# Mutating a minibinder against ribosomal protein uL1

The target is large ribosomal subunit protein uL1 from Methanocella arvoryzae.

Target sequence: MARKETVEAVKKALASRPKRNFSESVDLAINLKNIDMSQPKNRVDEDIILPSGLGKTIKVAVFAKGEVAVNAEKAGADYVFPPEEIEKLGADKPRAKKLASEVNFFIAETAYMPTIGKRLGTVLGPRGKMPAPLPPQADVTALITRQKKSIKIRSKDRLTFHATIGTETMTPEEIAENIDAIIKRLETKLEKGKQNIHAIYVKTTMGPAVKVM

Starting binder: SSNEELLELAQSLWRELFGYFGWDSPQFQELFRFMVRNYEIIYKLPPEEQRRQMKEWKRKWEELMRRKREEAARQ

The two are predicted to dock like this:
């Protein structure tokens, strides 16, 4: 159950939106403090499960063959690529960039990860979309299911960054549950926990920011 | 679950590796194989043993990364 303060902040942020309902994103802006972001180990790079979901489709692509590929299709992967496609994508950077923009999460059997890095690393790496490795006999269905409920939060070398955490069609309580889950995860991952968080704001894409904490 | 924690650890280590070394470097290939081997071994263990082995893996990884970065910097 979301904190009352978070729910009220979300209600305030949503109240500033245009009267005509069109689907805007709801974003979280995160401002950290007292962290040396020049050291990569201090940077935030997390996949976080959103308890209320995102309110829009999350696309997953899988690089696999054989039984893993069949199971990925059955599990609802939006794309399943055989390993031969890695070379084709590497040879066609505009197509690879378009795919990287469309797909939220990638999974690859561990055997293909070096080739993916070589051929697609310049496209996927900077976007934070290098595939999750899938070891032999691991359950691809479970990983797809998890990723379909997740967002990526990346700070890179900055203290201020943002993430999409829902859509305006979600209830304030649903959005607030997502916010509180993200805050809890940040407190767990950051060395000094809450003391590393300067401020957190919620806003719609075109609306004003409202302070959560 | 411990399997989710293991996946998160593996992804974190994988991203760190990509951030420091090029794919064609011998350091990258060696570290990547070490990461994959440990992930696959630990994945098969019961949850309490997984957590213990993840701590040991992270400690060994930090030392190995430090050593490989120092070796690369001397070139």
């Amino acid at each position: 159950m979301a904190r009352k303060e978070t729910v009220e902040a979300v209600k305030k942020a949503l109240a500033s939106r245009p009267k005509r309902n069109f689907s805007e994103s709801v974003d979280l802006a995160i401002n950290l403090k007292n962290i040396d972001m020049s050291q990569p180990k201090n940077r935030v790079d997390e996949d976080i499960i959103l308890p209320s979901g995102l309110g829009k489709t999350i696309k997953v692509a899988v690089f696999a063959k054989g039984e893993v590929a069949v199971n990925a299709e059955k599990a609802g992967a939006d794309y399943v690529f055989p390993p031969e496609e890695i070379e084709k994508l590497g040879a066609d950077k505009p197509r690879a960039k378009k795919l990287a923009s469309e797909v939220n999460f990638f999974i690859a059997e561990t055997a293909y990860m070096p080739t993916i890095g070589k051929r697609l690393g310049t496209v996927l790496g900077p976007r934070g979309k290098m595939p999750a490795p899938l070891p032999p006999q691991a359950d691809v269905t479970a990983l797809i299911t998890r990723q379909k409920k997740s967002i990526k939060i990346r700070s890179k070398d900055r203290l201020t960054f943002h993430a999409t955490i829902g859509t305006e069609t979600m209830t304030p309580e649903e959005i607030a549950e997502n916010i509180d889950a993200i805050i809890k995860r940040l407190e767990t991952k950051l060395e000094k926990g809450k003391q590393n968080i300067h401020a957190i704001y919620v806003k719609t894409t075109m609306g004003p920011a409202v302070k959560v904490m | 679950s411990s399997n989710e924690e293991l996946l998160e650890l593996a992804q974190s280590l994988w991203r760190e590796l990509f951030g420091y070394f090029g794919w064609d470097s011998p350091q990258f290939q060696e570290l990547f194989r070490f990461m994959v081997r440990n992930y696959e071994i630990i994945y098969k263990l019961p949850p309490e043993e997984q957590r213990r082995q993840m701590k040991e893996w992270k400690r060994k990884w930090e030392e190995l990364m430090r050593r490989k970065r120092e070796e690369a910097a001397r070139q």

Every structure and binding outcome here is computed, not measured.

## Round 1: aspartate in place of Glu4

Would you expect aspartate in place of Glu4 to help this binder engage the target?

Result: No, predicted engagement seems unaffected. Glu4, on the binder's first helix, only grazes target Arg146, and the shorter aspartate makes no lasting contact, so there is apparently little to lose. The starting binder remains the parent sequence, which changes only when a variant beats it.

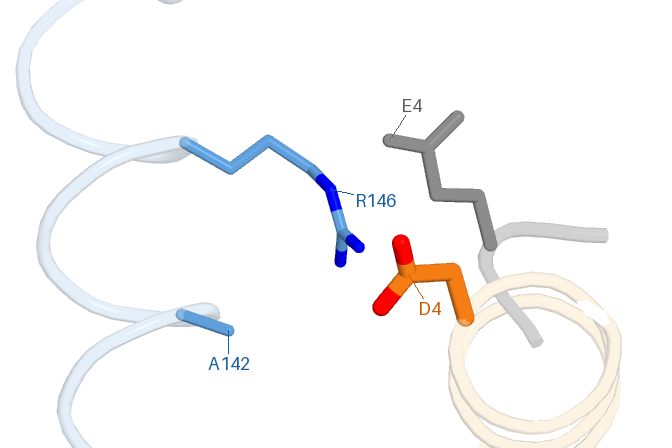
Aspartate (orange) in place of Glu4 (gray), with target Ala142 and Arg146 in blue. These views use one predicted model apiece and draw its polar contacts as dashes; some don't hold up in repeat predictions, and the text doesn't count them.

## Round 2: phenylalanine in place of Glu40

How does phenylalanine in place of Glu40 alter the way the binder recognises the target?

Result: Predicted recognition worsens. Glu40, on the second helix, rests against target Pro136, while the variant cannot be placed reliably. A bulky, nonpolar ring may not suit this spot.

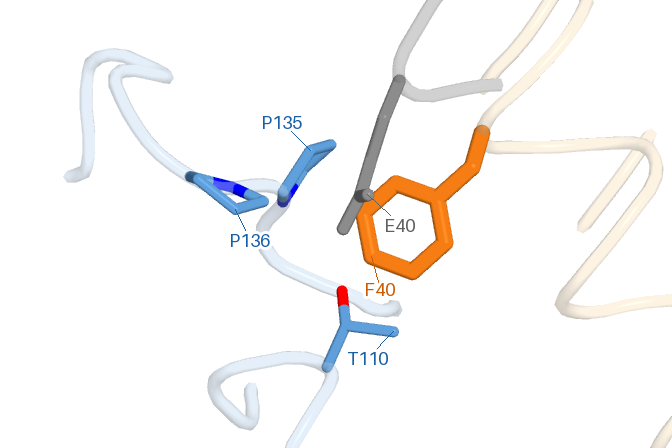
Phenylalanine in place of Glu40, with target Thr110, Pro135 and Pro136.

## Round 3: arginine in place of Glu4

How does arginine in place of Glu4 affect the thermodynamic favourability of binding?

Result: It is predicted to stay about level. Like glutamate, arginine merely brushes target Arg146, probably too loosely for the reversed charge to matter.

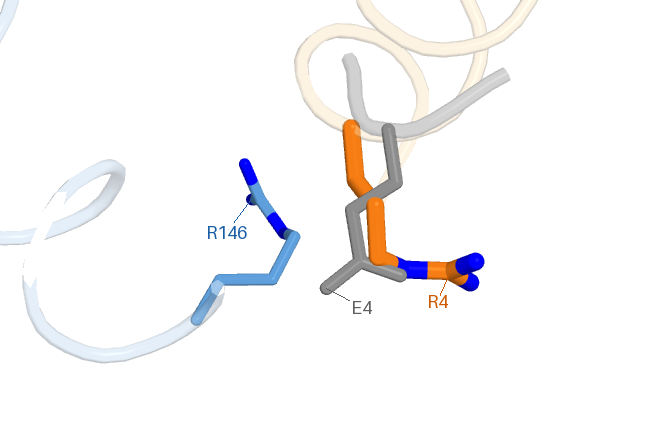
Arginine in place of Glu4, with target Arg146.

## Round 4: phenylalanine in place of Tyr39

What happens when the binder carries phenylalanine in place of Tyr39?

Result: Modelled binding deteriorates. Tyr39, on the second helix, lies against target Pro135, and the variant finds no dependable binding position. Only a hydroxyl is removed, which suggests that it has a role this contact doesn't explain.

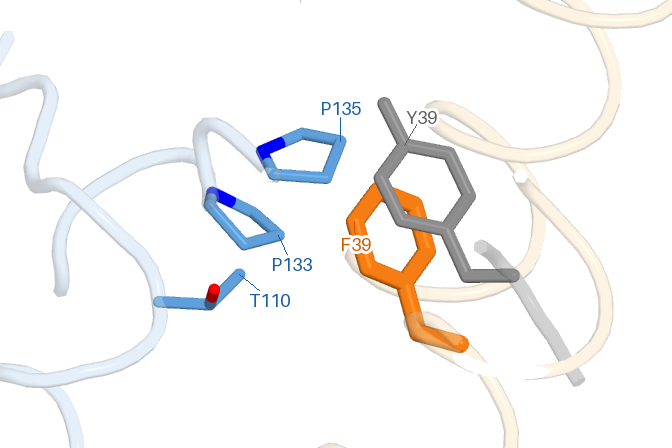
Phenylalanine in place of Tyr39, with target Thr110, Pro133 and Pro135.

## Round 5: methionine in place of Phe18, tryptophan in place of Phe32

Would a variant with methionine in place of Phe18 and tryptophan in place of Phe32 outcompete the parent sequence?

Result: No, it is predicted to lose. Phe18 on the first helix meets target Gly125, and Phe32 on the second meets target Met113. The variant's placement is uncertain, and either losing one ring or enlarging the other could be responsible.

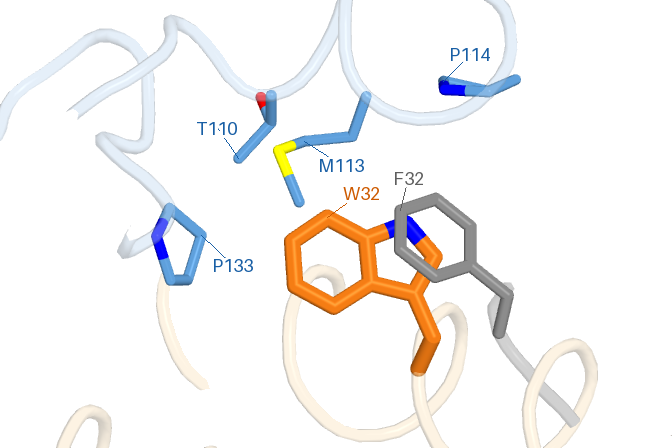
Tryptophan in place of Phe32, with target Thr110, Met113, Pro114 and Pro133.

## Round 6: asparagine in place of Tyr39

Up, down or flat: binding with asparagine in place of Tyr39?

Result: Down, in the prediction, with no convincing complex. Asparagine is polar but probably too short to replace the ring against target Pro135. Together with round 4, this suggests that both ring and hydroxyl matter.

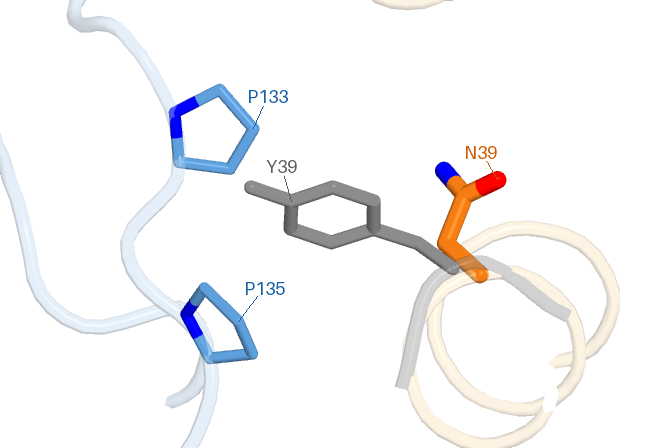
Asparagine in place of Tyr39, overlaid on the parent's pose, with target Pro133 and Pro135.

## Round 7: alanine in place of Leu7, glutamate in place of Arg15

Would you expect alanine in place of Leu7 and glutamate in place of Arg15 to help?

Result: No, they are expected to hinder engagement. On the parent's first helix, Leu7 touches target Leu143, while Arg15 hydrogen-bonds to the backbone of target Asp45 and forms a salt bridge with Asp47. The variant has no clear placement. Lost hydrophobic contact, repulsion between acids, or both may explain this.

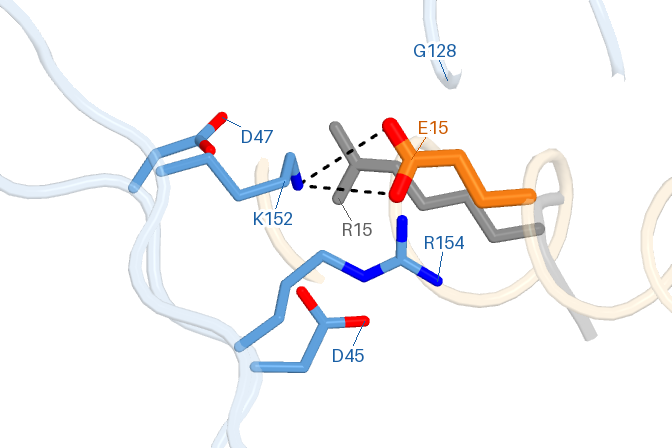
Glutamate in place of Arg15, with target Asp45, Asp47, Lys152 and Arg154.

## Round 8: alanine in place of Val36 and Glu40

How does alanine in place of both Val36 and Glu40 alter recognition?

Result: Computed recognition worsens. These second-helix residues sit against target Thr110 and Pro136, respectively. Trimming both leaves the binder's position in doubt, perhaps because too little contact surface remains.

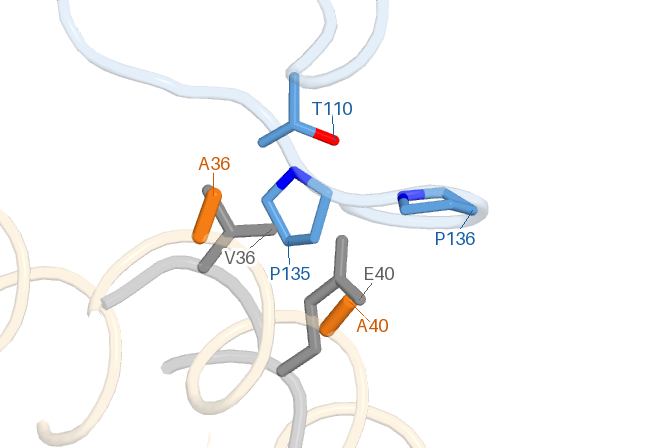
Alanine in place of Val36 and Glu40, with target Thr110, Pro135 and Pro136.

## Round 9: arginine in place of Gln11, glutamate in place of Arg67

How do arginine in place of Gln11 and glutamate in place of Arg67 affect the favourability of binding?

Result: It is predicted to go down, and no reliable complex emerges. Gln11, on the first helix, touches target Ala132, whereas Arg67, on the third, has no stable target contact. That makes position 11 the likelier cause, though the pair cannot prove it.

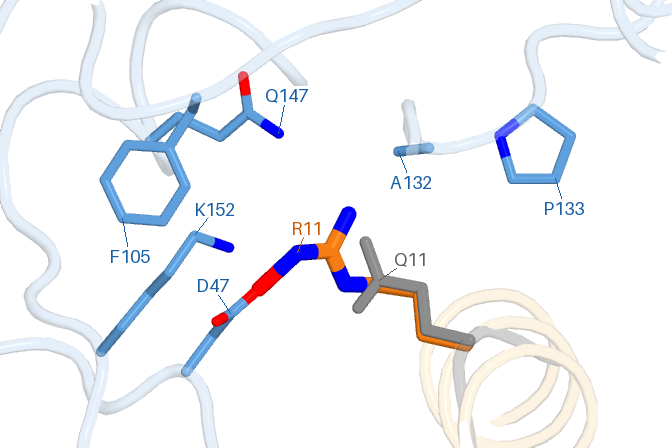
Arginine in place of Gln11, with target Asp47, Ala132, Pro133 and Lys152.

## Round 10: phenylalanine in place of Trp23, methionine in place of Phe32

What happens when the binder carries phenylalanine in place of Trp23 and methionine in place of Phe32?

Result: Predicted binding improves greatly, and this becomes the parent sequence. Trp23, in a binder loop, contacts target Met113, Gly117 and Met130 and hydrogen-bonds to Gly117's backbone. The smaller Phe23 lies instead against target Gly121, Thr122, Gly125 and Pro126, where glycines can let a ring approach the backbone closely. Flexible Met32 keeps the contact with target Met113 and adds Pro114.

Elsewhere, binder Glu4 gains a salt bridge with target Arg146, Leu7 reaches target Pro133, and Gln11 hydrogen-bonds to target Asp47. The whole binder may be better seated, but neither mutation can be credited alone.

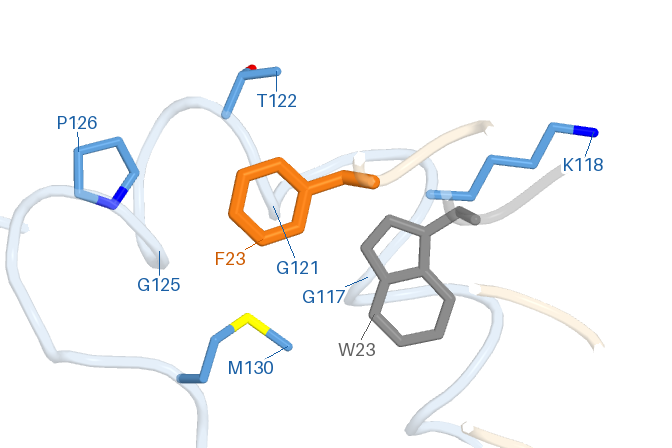
Phenylalanine in place of Trp23, with target Gly117, Gly121, Thr122, Gly125, Pro126 and Met130.

## Round 11: arginine in place of Gln11

Would a variant with arginine in place of Gln11 outcompete the new parent sequence?

Result: No, it is predicted to lose by a wide margin. Glutamine's hydrogen bond to target Asp47 gives way to salt bridges with Asp45 and Asp47. However, the arginine also approaches target Lys152, and binder Glu8 ends up near target Glu46. These like charges may outweigh the new bridges.

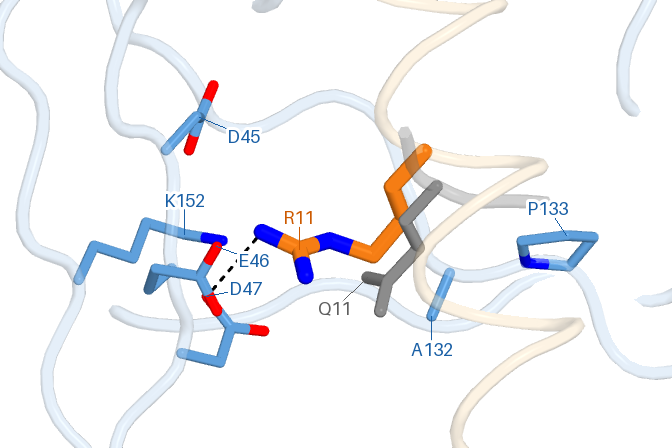
Arginine in place of Gln11, with target Asp45, Glu46, Asp47 and Lys152.

## Round 12: aspartate in place of Glu4, tyrosine in place of Gln29

Up, down or flat: binding with aspartate in place of Glu4 and tyrosine in place of Gln29?

Result: Sharply down, as modelled. Asp4 keeps the salt bridge with target Arg146. On the second helix, Tyr29 trades glutamine's hydrogen bond to the backbone of target Pro114 for contact with Lys118. The bulky ring is the likelier cause, although it is not tested alone.

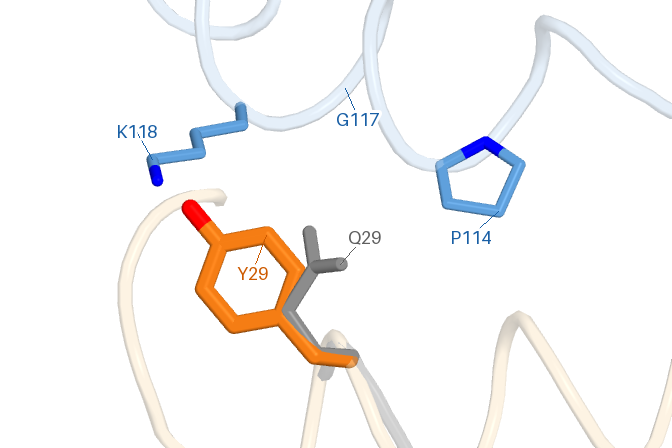
Tyrosine in place of Gln29, with target Pro114, Gly117 and Lys118.

## Round 13: aspartate in place of Arg15, glutamine in place of Lys44

Would you expect aspartate in place of Arg15 and glutamine in place of Lys44 to help?

Result: No, predicted engagement is far worse. Like arginine, Asp15 touches target Asp45, but now acid faces acid. The mutation at 44, on the second helix, loses only a glancing contact with target Gln137, so repulsion seems the better explanation.

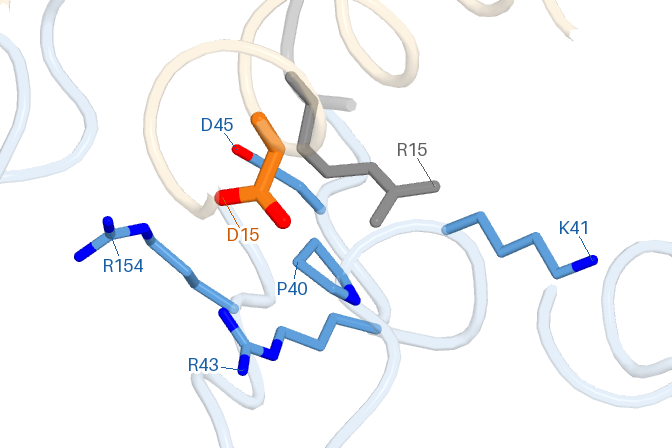
Aspartate in place of Arg15, with target Pro40, Arg43, Asp45 and Arg154.

## Round 14: leucine in place of Gln11, lysine in place of Arg15

How do leucine in place of Gln11 and lysine in place of Arg15 alter recognition?

Result: Modelled recognition worsens greatly. Leu11 touches target Ala132 but cannot make glutamine's hydrogen bond to Asp47. Lys15 stays against target Asp45, adding a salt bridge and a backbone hydrogen bond. Meanwhile, binder Glu4 loses its bridge to target Arg146 and Leu7 leaves target Pro133, hinting that the first helix shifts unfavourably.

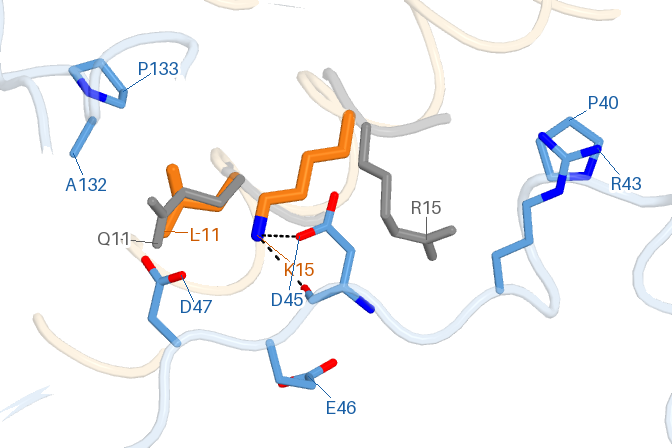
Leucine in place of Gln11 and lysine in place of Arg15, with target Asp45, Asp47, Ala132 and Pro133.

## Round 15: methionine in place of Trp14

How does methionine in place of Trp14 affect the favourability of binding?

Result: It is predicted to go up, and this becomes the parent sequence. Trp14, on the first helix, touches target Met113, Ala132 and Pro133, while methionine keeps only Met113. Binder Glu8 gains a salt bridge with target Lys189, and Gln11 loses its hydrogen bond to target Asp47. A slimmer side chain may let the helix settle more comfortably.

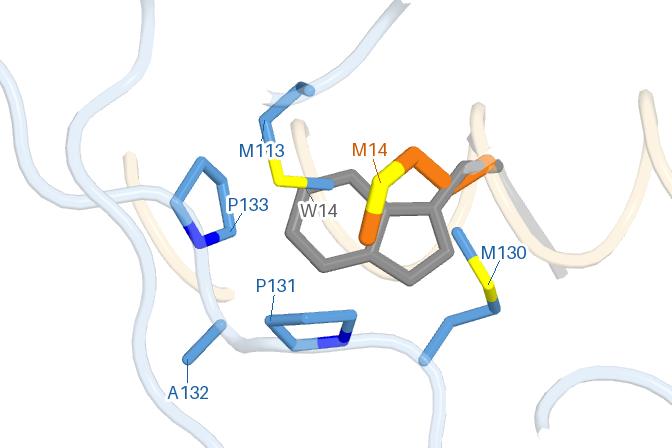
Methionine in place of Trp14, with target Met113, Met130, Ala132 and Pro133.

## Round 16: glutamate in place of Gln29

What happens when the binder carries glutamate in place of Gln29?

Result: Predicted binding stays about level, so the parent sequence stands. Glutamine's packing and backbone hydrogen bond with target Pro114 give way to a salt bridge with Lys118, apparently an even trade.

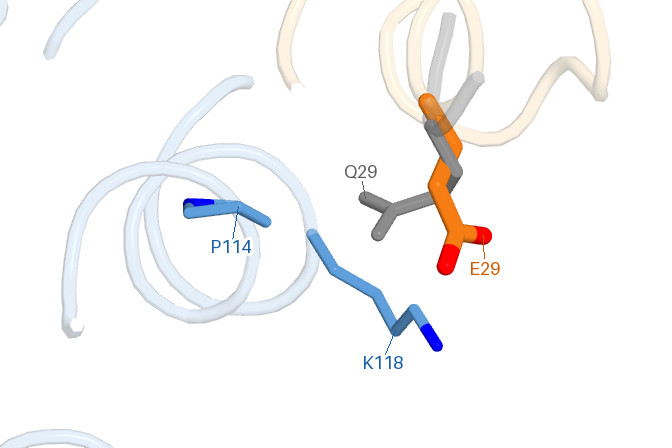
Glutamate in place of Gln29, with target Pro114 and Lys118.

## Round 17: aspartate in place of Glu8

Would a variant with aspartate in place of Glu8 outcompete the parent sequence?

Result: Plausibly not; they are predicted to be evenly matched, and Glu8 stays. From the first helix, glutamate pairs with target Arg185 and Lys189, whereas aspartate pairs with Arg146. This basic patch seems to offer either acid a partner.

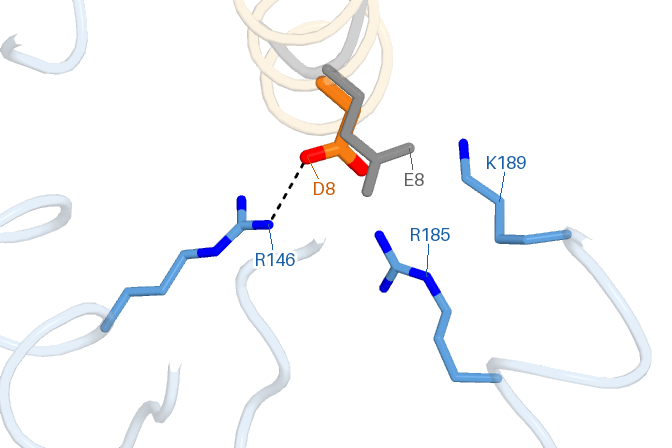
Aspartate in place of Glu8, with target Arg146, Arg185 and Lys189.

## What this target wants from a binder

The best design, from round 15, carries methionine in place of Trp14, phenylalanine in place of Trp23 and methionine in place of Phe32. Its interface is confidently modelled, and its predicted binding is far better than the starting binder's.

Final sequence: SSNEELLELAQSLMRELFGYFGFDSPQFQELMRFMVRNYEIIYKLPPEEQRRQMKEWKRKWEELMRRKREEAARQ

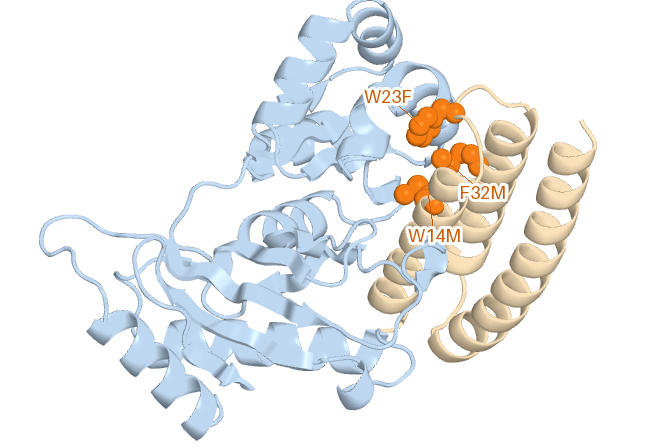
The final complex, with the target pale blue, the binder pale orange and the mutated side chains as orange spheres.

The predictions favour moderately sized hydrophobic side chains at the centre of the interface: Met14 and Met32 against target Met113, and Phe23 against target Gly121 and Thr122. Tryptophan looks less suitable at these positions, though only position 14 is tested alone.

On the second helix, they favour Tyr39, which in the final complex lies against target Thr110, Pro133 and Pro135. Its hydrogen bond to Pro133's backbone may explain why phenylalanine falls short. Val36 and Glu40, both against target Thr110, also look worth keeping, and position 29 accepts glutamine or glutamate.

On the first helix, they favour Leu7 against target Pro133, an acid at position 8 facing the basic patch, Gln11 beside target Ala132, and Arg15 against target Asp45. Position 4 looks tolerant, at least in the starting binder. The predictions argue against arginine at 11, phenylalanine or asparagine at 39 and phenylalanine at 40, and, less directly, against an acid at 15 or tyrosine at 29.